Interviewer: Which surface of the target does this nanobody cover?

Designer: A patch of strands and adjoining loops on CusF, a copper and silver efflux protein from Alcaligenaceae. Every structure and binding outcome here is computed, not measured.

Interviewer: The target sequence is: MMRTSAISAFFSFSLRCSAVMAAVAVPLAGVSQAAEPAVQAKASGEVRRVDAANGKVTIKHGAIPELELGAMTLVYRISPELIVLVKPGDNIRFTATRTDGQYWVIAID

The starting nanobody is: QVQLVETGGGLVQPGGSLRLSCTASGFTGNFNVYTWYRQAPGKQRELVAVIDIGEDEPNYTDSVRGRFTISRDNTKNMVYLQMNSLKPEDTAVYYCNVWGSDSWGQGTQVTVSS

The two are predicted to dock like this:
């Protein structure tokens, strides 16, 4: 890793009165130390299966490019509060995300 | 650091078959979820298939359902993609991945053309 201390202007040169050399504290070119924000996407689809005991819902949907998903039928995780709002055969609008390697339904319209 | 190596790509005629393989290493446990993605020229990478050991069936993007089969070897960190009835639109670089990893391999090129 480069440690750049801005050490010293060359101070023998009295001709350069107008040079403003701010020793800027090194702006660290950040390796991203924060996780990227979770991508959220609105989508619509047909609920194909509900497994309330395991917190899962299976949804047939069109492409969701924000999540790198084509048209497919996919199992989503879902909270107990939301899963009671859906049943097989429903056509829903929902908000999806990918968190910790899993796809989640986080809102239902 | 998880390392992923995809193999089995190649040039094949429409209607042909290929079997892709993926080895995941650099992790001492087993992964629960294995995936295949693909990226065609000028297109966004897309999920093709996923297998989760907690599910009864794999999931597939609609464009490959019935033609592609994802499977895994439970005794090794290996996953496969059997691709049958290949079409020119299946031409892409194919990548495997495991959920919990943000590492990607080099991928393996599949070209469906005469």
């Amino acid at each position: 890793m480069m440690r750049t201390s801005a050490i010293s202007a060359f101070f023998s040169f009295s001709l350069r009165c107008s040079a403003v050399m701010a020793a800027v504290a090194v702006p660290l070119a950040g390796v991203s130390q924060a996780a990227e924000p979770a991508v959220q996407a609105k989508a619509s689809g047909e609920v194909r299966r509900v497994d309330a005991a395991n917190g899962k819902v299976t949804i047939k949907h069109g492409a969701i490019p924000e999540l790198e998903l084509g048209a497919m039928t996919l199992v989503y995780r879902i909270s107990p509060e939301l899963i009671v709002l859906v049943k097989p055969g429903d056509n829903i609008r929902f908000t999806a995300t990918r968190t910790d390697g899993q796809y989640w339904v986080i809102a239902i319209d | 650091q998880v390392q992923l190596v995809e193999t089995g790509g190649g040039l094949v005629q429409p209607g042909g078959s290929l079997r892709l393989s993926c080895t995941a290493s650099g992790f001492t446990g087993n992964f629960n979820v294995y995936t295949w993605y693909r990226q065609a020229p000028g297109k966004q990478r897309e999920l093709v298939a996923v297998i989760d050991i907690g599910e009864d069936e794999p999931n597939y993007t609609d464009s490959v359902r019935g033609r592609f089969t994802i499977s895994r070897d439970n005794t090794k960190n290996m996953v496969y993609l059997q691709m049958n009835s290949l079409k020119p639109e299946d031409t892409a670089v194919y990548y495997c991945n495991v959920w919990g990893s943000d590492s990607w391999g080099q991928g393996t090129q599949v070209t469906v053309s005469s």

How are residues numbered?

Designer: Sequentially along each chain, not by an antibody scheme.

Interviewer: What does Gly54Ile/Trp99Val do?

Designer: It is predicted to diminish binding sharply. Originally, Gly54 in CDR2 grazes target Lys56, and Trp99 in CDR3 rests against target Gln102. The mutant has no reliable pose, and neither substitution can be singled out.

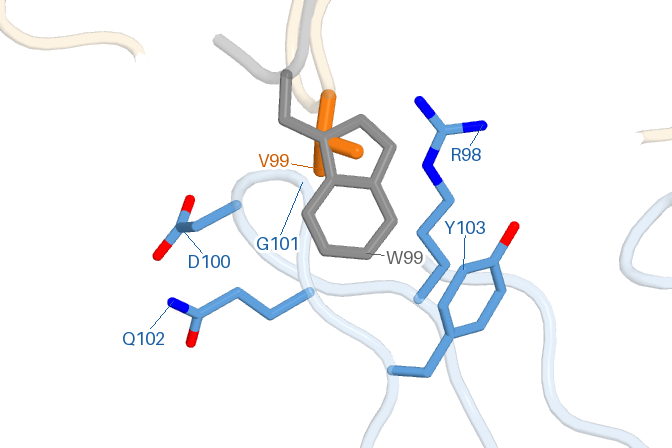
Trp99Val is overlaid near target Arg98 and Gln102, with the old side chain gray, the new orange and the target blue. Each close-up shows one of several predicted models, with close polar atoms joined by dashes; the text goes by what most predictions agree on, which may be fewer bonds.

Interviewer: And Asp52Leu/Asn59Leu, both in CDR2?

Designer: Predicted binding falls steeply. Asp52 forms a salt bridge with target Arg77, and Asn59 lies against target Leu74. Leucine cannot pair with a charge, which may be why the mutant finds no settled placement.

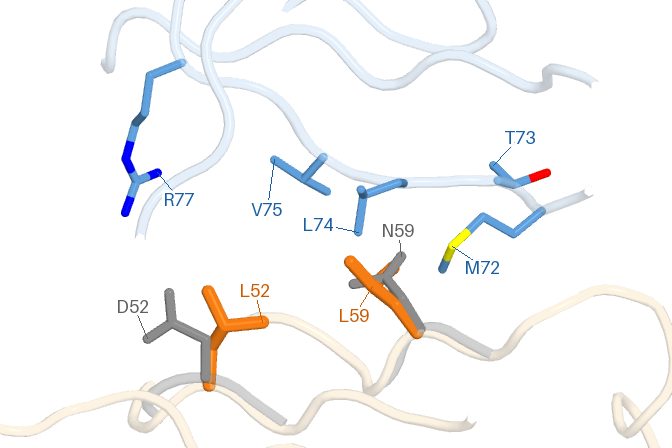
Asp52Leu/Asn59Leu is overlaid near target Leu74 and Arg77.

Interviewer: What about Glu55Gln/Asn59Tyr?

Designer: That greatly diminishes predicted binding and leaves the pose uncertain. Glu55 in CDR2 touches target Val75 and pairs with target Lys56. Glutamine lacks the charge, while tyrosine might crowd target Leu74.

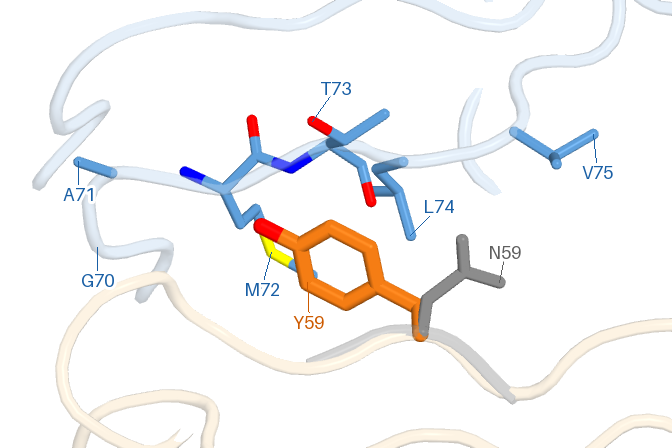
Asn59Tyr is overlaid near target Leu74 and Val75.

Interviewer: How does Asn32Lys/Glu55Asp fare?

Designer: It is predicted to boost binding and becomes the current lead. Asp55 keeps the salt bridge to target Lys56 but gives up glutamate's packing, so a shorter acid seems sufficient. Position 32 in CDR1 has no stable contact before or after. The contacts don't explain the gain.

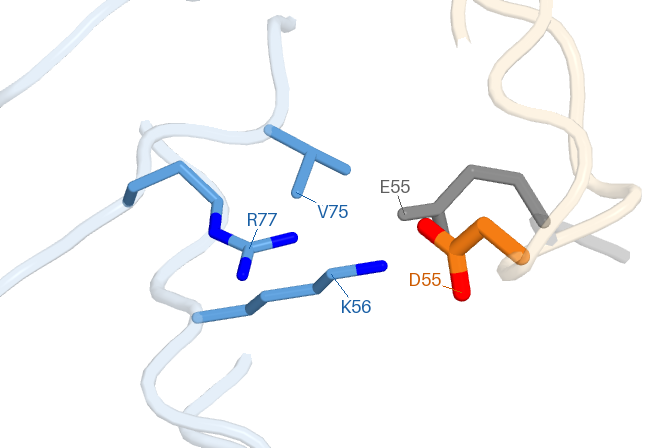
Glu55Asp appears with target Lys56, Val75 and Arg77.

Interviewer: What happens with Tyr34Ala, in CDR1?

Designer: Modelled binding drops markedly. Neither tyrosine nor alanine touches the target consistently, so the interface offers no direct explanation.

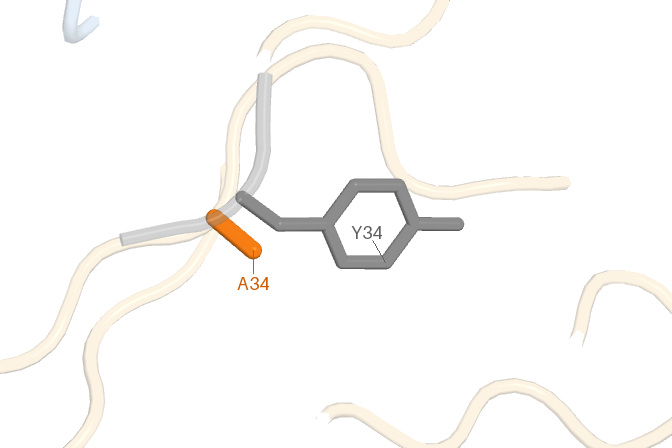
Tyr34Ala appears with no target residue close enough to draw.

Interviewer: And Val50Asp, in CDR2?

Designer: It is expected to diminish binding severely. Val50 brushes target Leu74, whereas the mutant has no dependable pose. Burying a charge beside that hydrophobic side chain is probably costly.

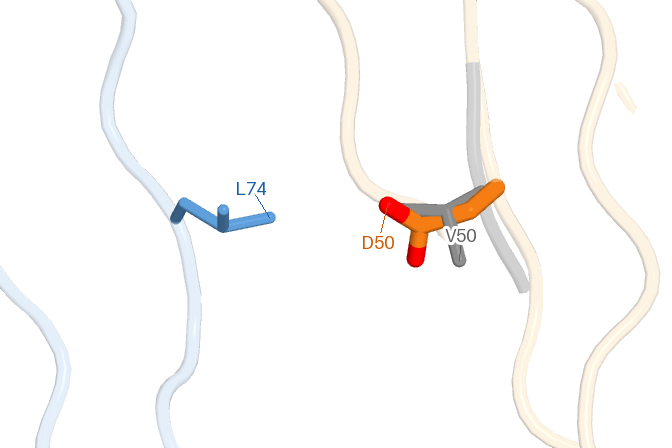
Val50Asp is overlaid near target Leu74.

Interviewer: What of Asp52His/Asn59Tyr?

Designer: A large loss of binding is predicted, with no clear pose. In the current lead, Asp52 pairs with target Lys56, while Asn59 touches target Leu74 and hydrogen-bonds to the neighboring Val75 backbone. Either the lost charge or the added bulk could be responsible.

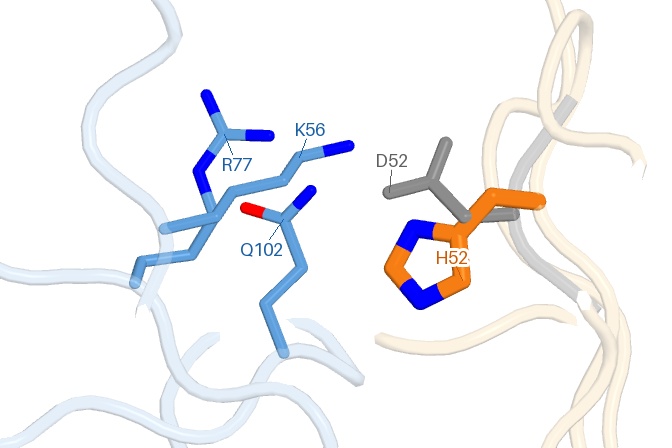
Asp52His is overlaid near target Lys56, Arg77 and Gln102.

Interviewer: How about Trp99Ser?

Designer: It is predicted to boost binding greatly and joins the current lead. Both side chains only skim target Asp100 and Gly101. Elsewhere, binder Val33 gains packing against target Gly101, and framework Tyr37 trades a hydrogen bond to target Tyr103 for packing against target Glu68. Removing the bulky ring may let its neighbors settle.

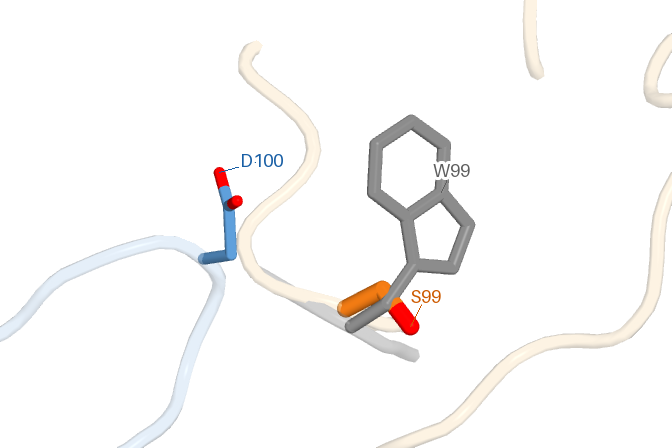
Trp99Ser appears beside target Asp100.

Interviewer: What does Asp52Glu/Ser101Asp do?

Designer: It strongly diminishes computed binding. The nanobody shifts, with position 52 leaving target Arg77 and Gln102 for target Arg48 and Thr73. In CDR3, Ser101 has no lasting contact, while its replacement grazes target Lys56. The new salt bridge to target Arg48 apparently cannot compensate.

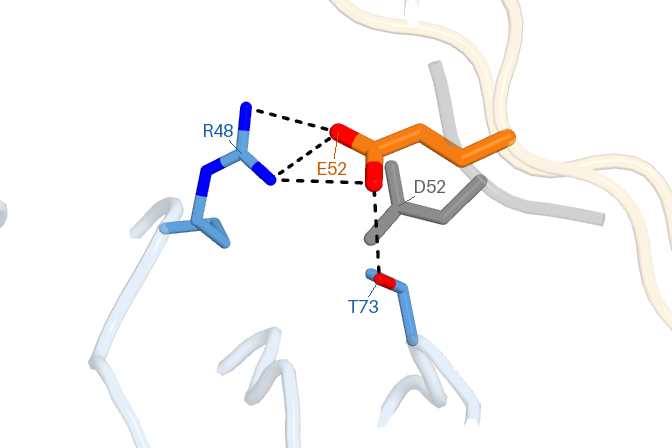
Asp52Glu appears with target Arg48 and Thr73, the old binder superimposed.

Interviewer: And Asp52Ser/Asn59Val?

Designer: Predicted binding is much diminished, and the pose is unresolved. Serine cannot replace the salt bridge to target Arg77, and valine puts a branched, nonpolar group where asparagine meets target Leu74. Either could matter.

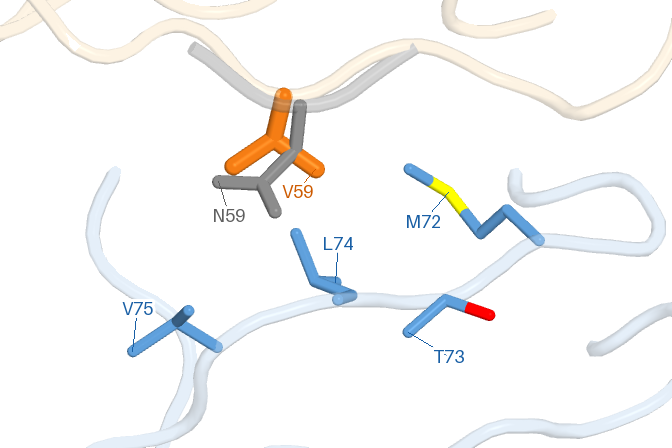
Asn59Val is overlaid near target Leu74 and Val75.

Interviewer: What about Ser101Asp alone?

Designer: It is predicted to diminish binding heavily. A position without stable contacts now brushes target Lys56, Arg77 and Gln102 in a different pose. The extra acid may draw CDR3 toward the basic patch that CDR2 normally occupies.

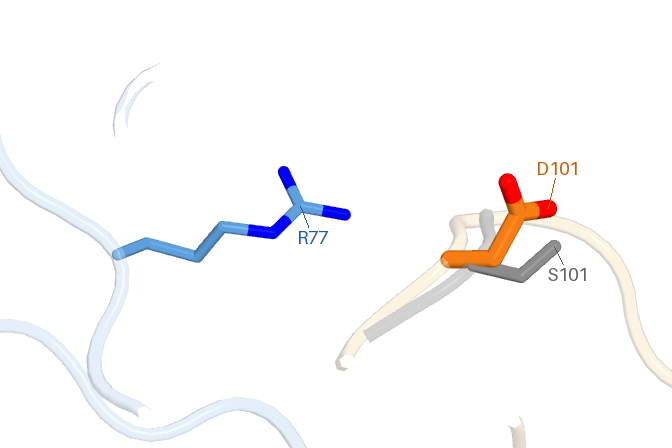
Ser101Asp appears with target Arg77, the old binder superimposed.

Interviewer: How does Tyr34Gly/Ser99Asp fare?

Designer: It diminishes predicted binding. Position 34 still has no steady partner, but the pose changes, and position 99 leaves target Asp100 and Gly101 for a backbone hydrogen bond with target Lys56. Repulsion from target Asp100 might contribute.

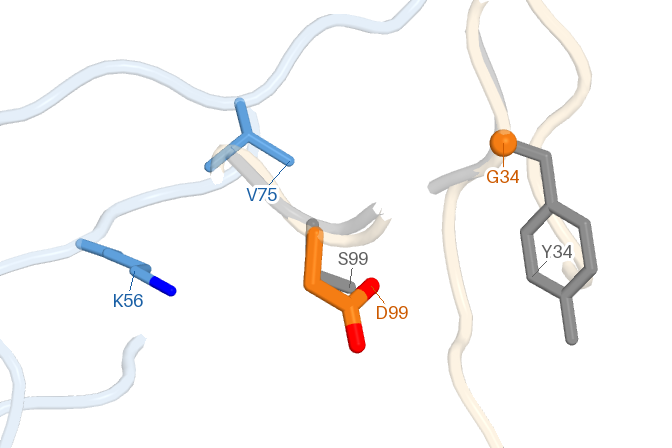
Tyr34Gly/Ser99Asp appears with target Lys56 and Val75, the old binder superimposed.

Interviewer: And Asp55Met?

Designer: Computed binding falls sharply. Methionine cannot form the salt bridge to target Lys56, and no convincing pose emerges. Since both aspartate and glutamate make that bridge, charge looks like the requirement.

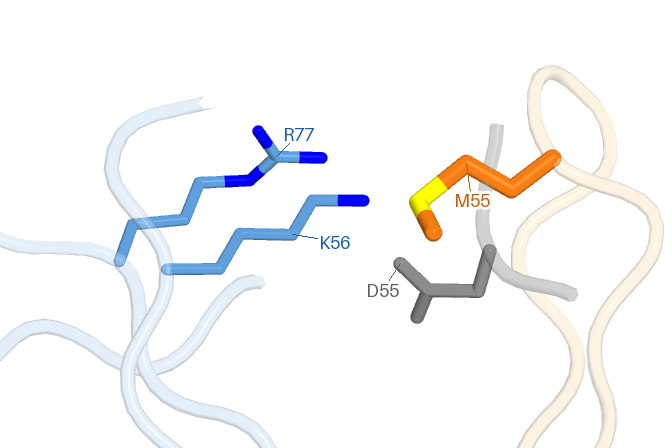
Asp55Met is overlaid near target Lys56 and Arg77.

Interviewer: What happens with Tyr34Ala/Asp52Glu?

Designer: The pair is predicted to boost binding, making this mutant the current lead. Glu52 keeps the salt bridge to target Arg77 and the hydrogen bond to target Gln102, while position 34 still lacks a steady contact. Binder Gln44 gains packing against target Pro65, and binder Asn59 hydrogen-bonds to the backbone of target Val75. Each substitution features in an earlier, much poorer mutant, so their effects seem to depend on the surrounding sequence.

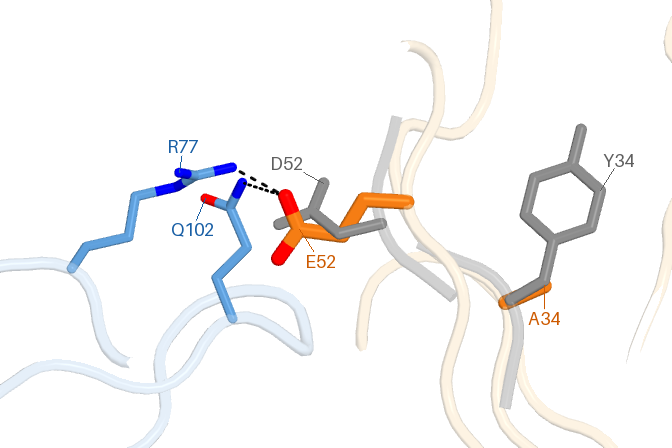
Tyr34Ala/Asp52Glu appears with target Arg77 and Gln102.

Interviewer: What of Val33Ala/Ser99His?

Designer: Binding is predicted to diminish greatly. Ala33 still meets target Gly101, and His99 presses against target Asp100, which serine only skims. Binder Lys32 gains a salt bridge to that aspartate, but framework Thr61 and Asp62 lose their hydrogen bonds to the backbone of target Ala71. Those losses may outweigh the new contacts.

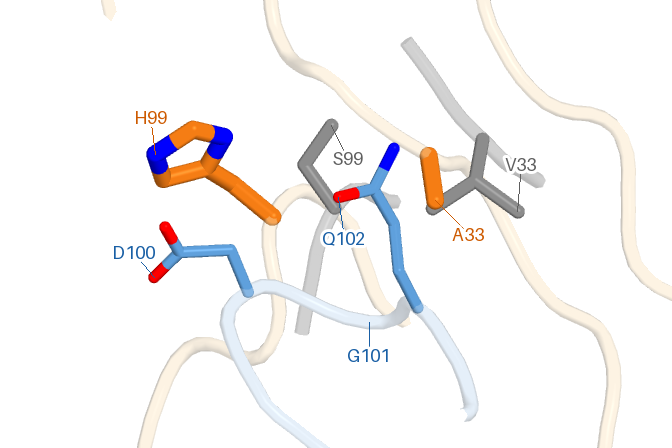
Val33Ala/Ser99His appears with target Asp100, Gly101 and Gln102.

Interviewer: And Asn59Ile/Gly100Pro?

Designer: Modelled binding drops steeply, with no trustworthy pose. Isoleucine's side chain cannot hydrogen-bond to the backbone of target Val75. Proline may also distort CDR3, where the binder's glycine lightly touches target Asp100 and Gly101.

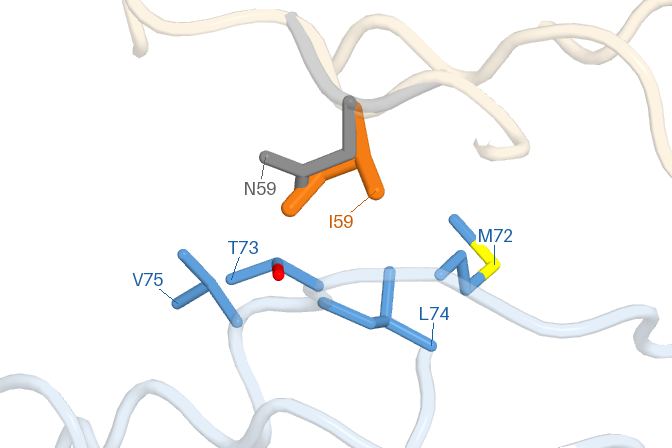
Asn59Ile is overlaid near target Leu74 and Val75.

Interviewer: How about Pro58Ala/Ser99Asp?

Designer: It markedly diminishes predicted binding. Position 58 in CDR2 has no stable contact either way. Asp99 again leaves the target's Asp100 loop for a backbone hydrogen bond with target Lys56 in an altered pose, suggesting that an acid here redirects the nanobody.

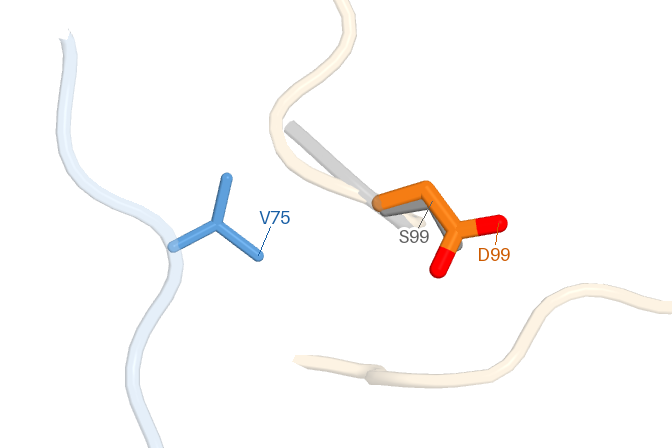
Ser99Asp appears with target Val75, the old binder superimposed.

Interviewer: What does Val33Leu/Ser99Leu do?

Designer: It is expected to diminish binding severely, and its placement is uncertain. Val33 sits against target Gly101, with Ser99 grazing the same loop. The larger leucines may not fit there.

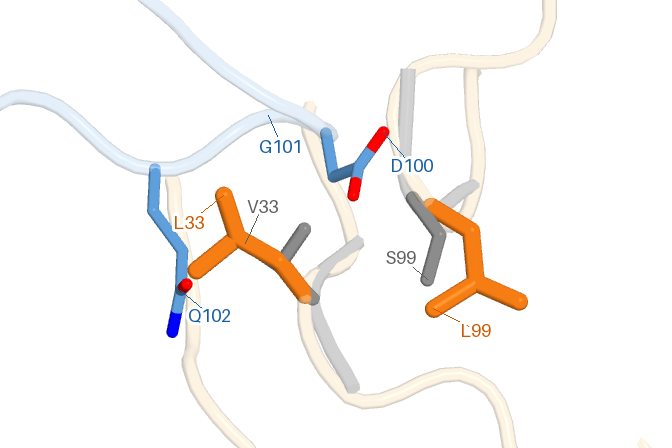
Val33Leu/Ser99Leu is overlaid near target Asp100, Gly101 and Gln102.

Interviewer: Which design is best overall?

Designer: The one carrying Asn32Lys/Tyr34Ala/Asp52Glu/Glu55Asp/Trp99Ser. It is predicted to bind far better than the start, with a confidently modelled interface.

Its sequence is: QVQLVETGGGLVQPGGSLRLSCTASGFTGNFKVATWYRQAPGKQRELVAVIEIGDDEPNYTDSVRGRFTISRDNTKNMVYLQMNSLKPEDTAVYYCNVSGSDSWGQGTQVTVSS

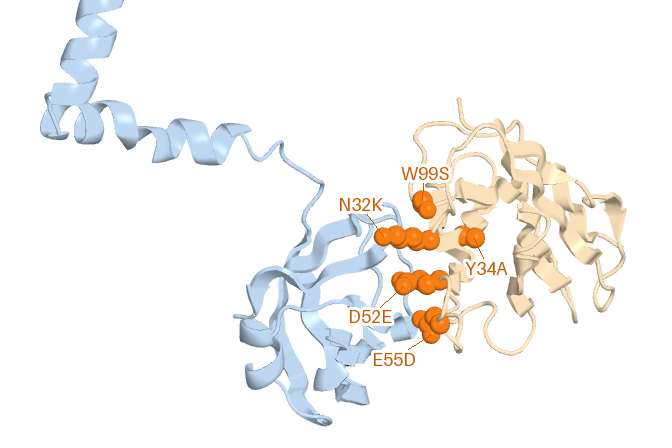
The whole complex shows the target in pale blue, the binder in pale orange and the substituted side chains as orange spheres.

Interviewer: What does this target want from a binder?

Designer: The predictions favor acids at binder positions 52 and 55, facing target Arg77 and Lys56. Near target Leu74, they favor keeping nonpolar Val50 and the small, polar Asn59, although the latter is only ever replaced alongside another substitution. Beside the target's Asp100 loop, they favor valine at 33 and a small, neutral serine at 99.

The framework carries much of the rest. Its Arg45 pairs with target Glu68, and its Tyr37 and Gln44 lie against that same loop. Hydrophobic Leu47 nestles among target Leu69, Met72 and Tyr103, while binder Thr61 and Asp62 hold the backbone of target Ala71.

The predictions argue against neutralizing the two CDR2 acids, putting bulk at 99, or adding acids at 50, 99 or 101. Negative charge appears to suit this target where it meets the basic patch without displacing the rest of the nanobody.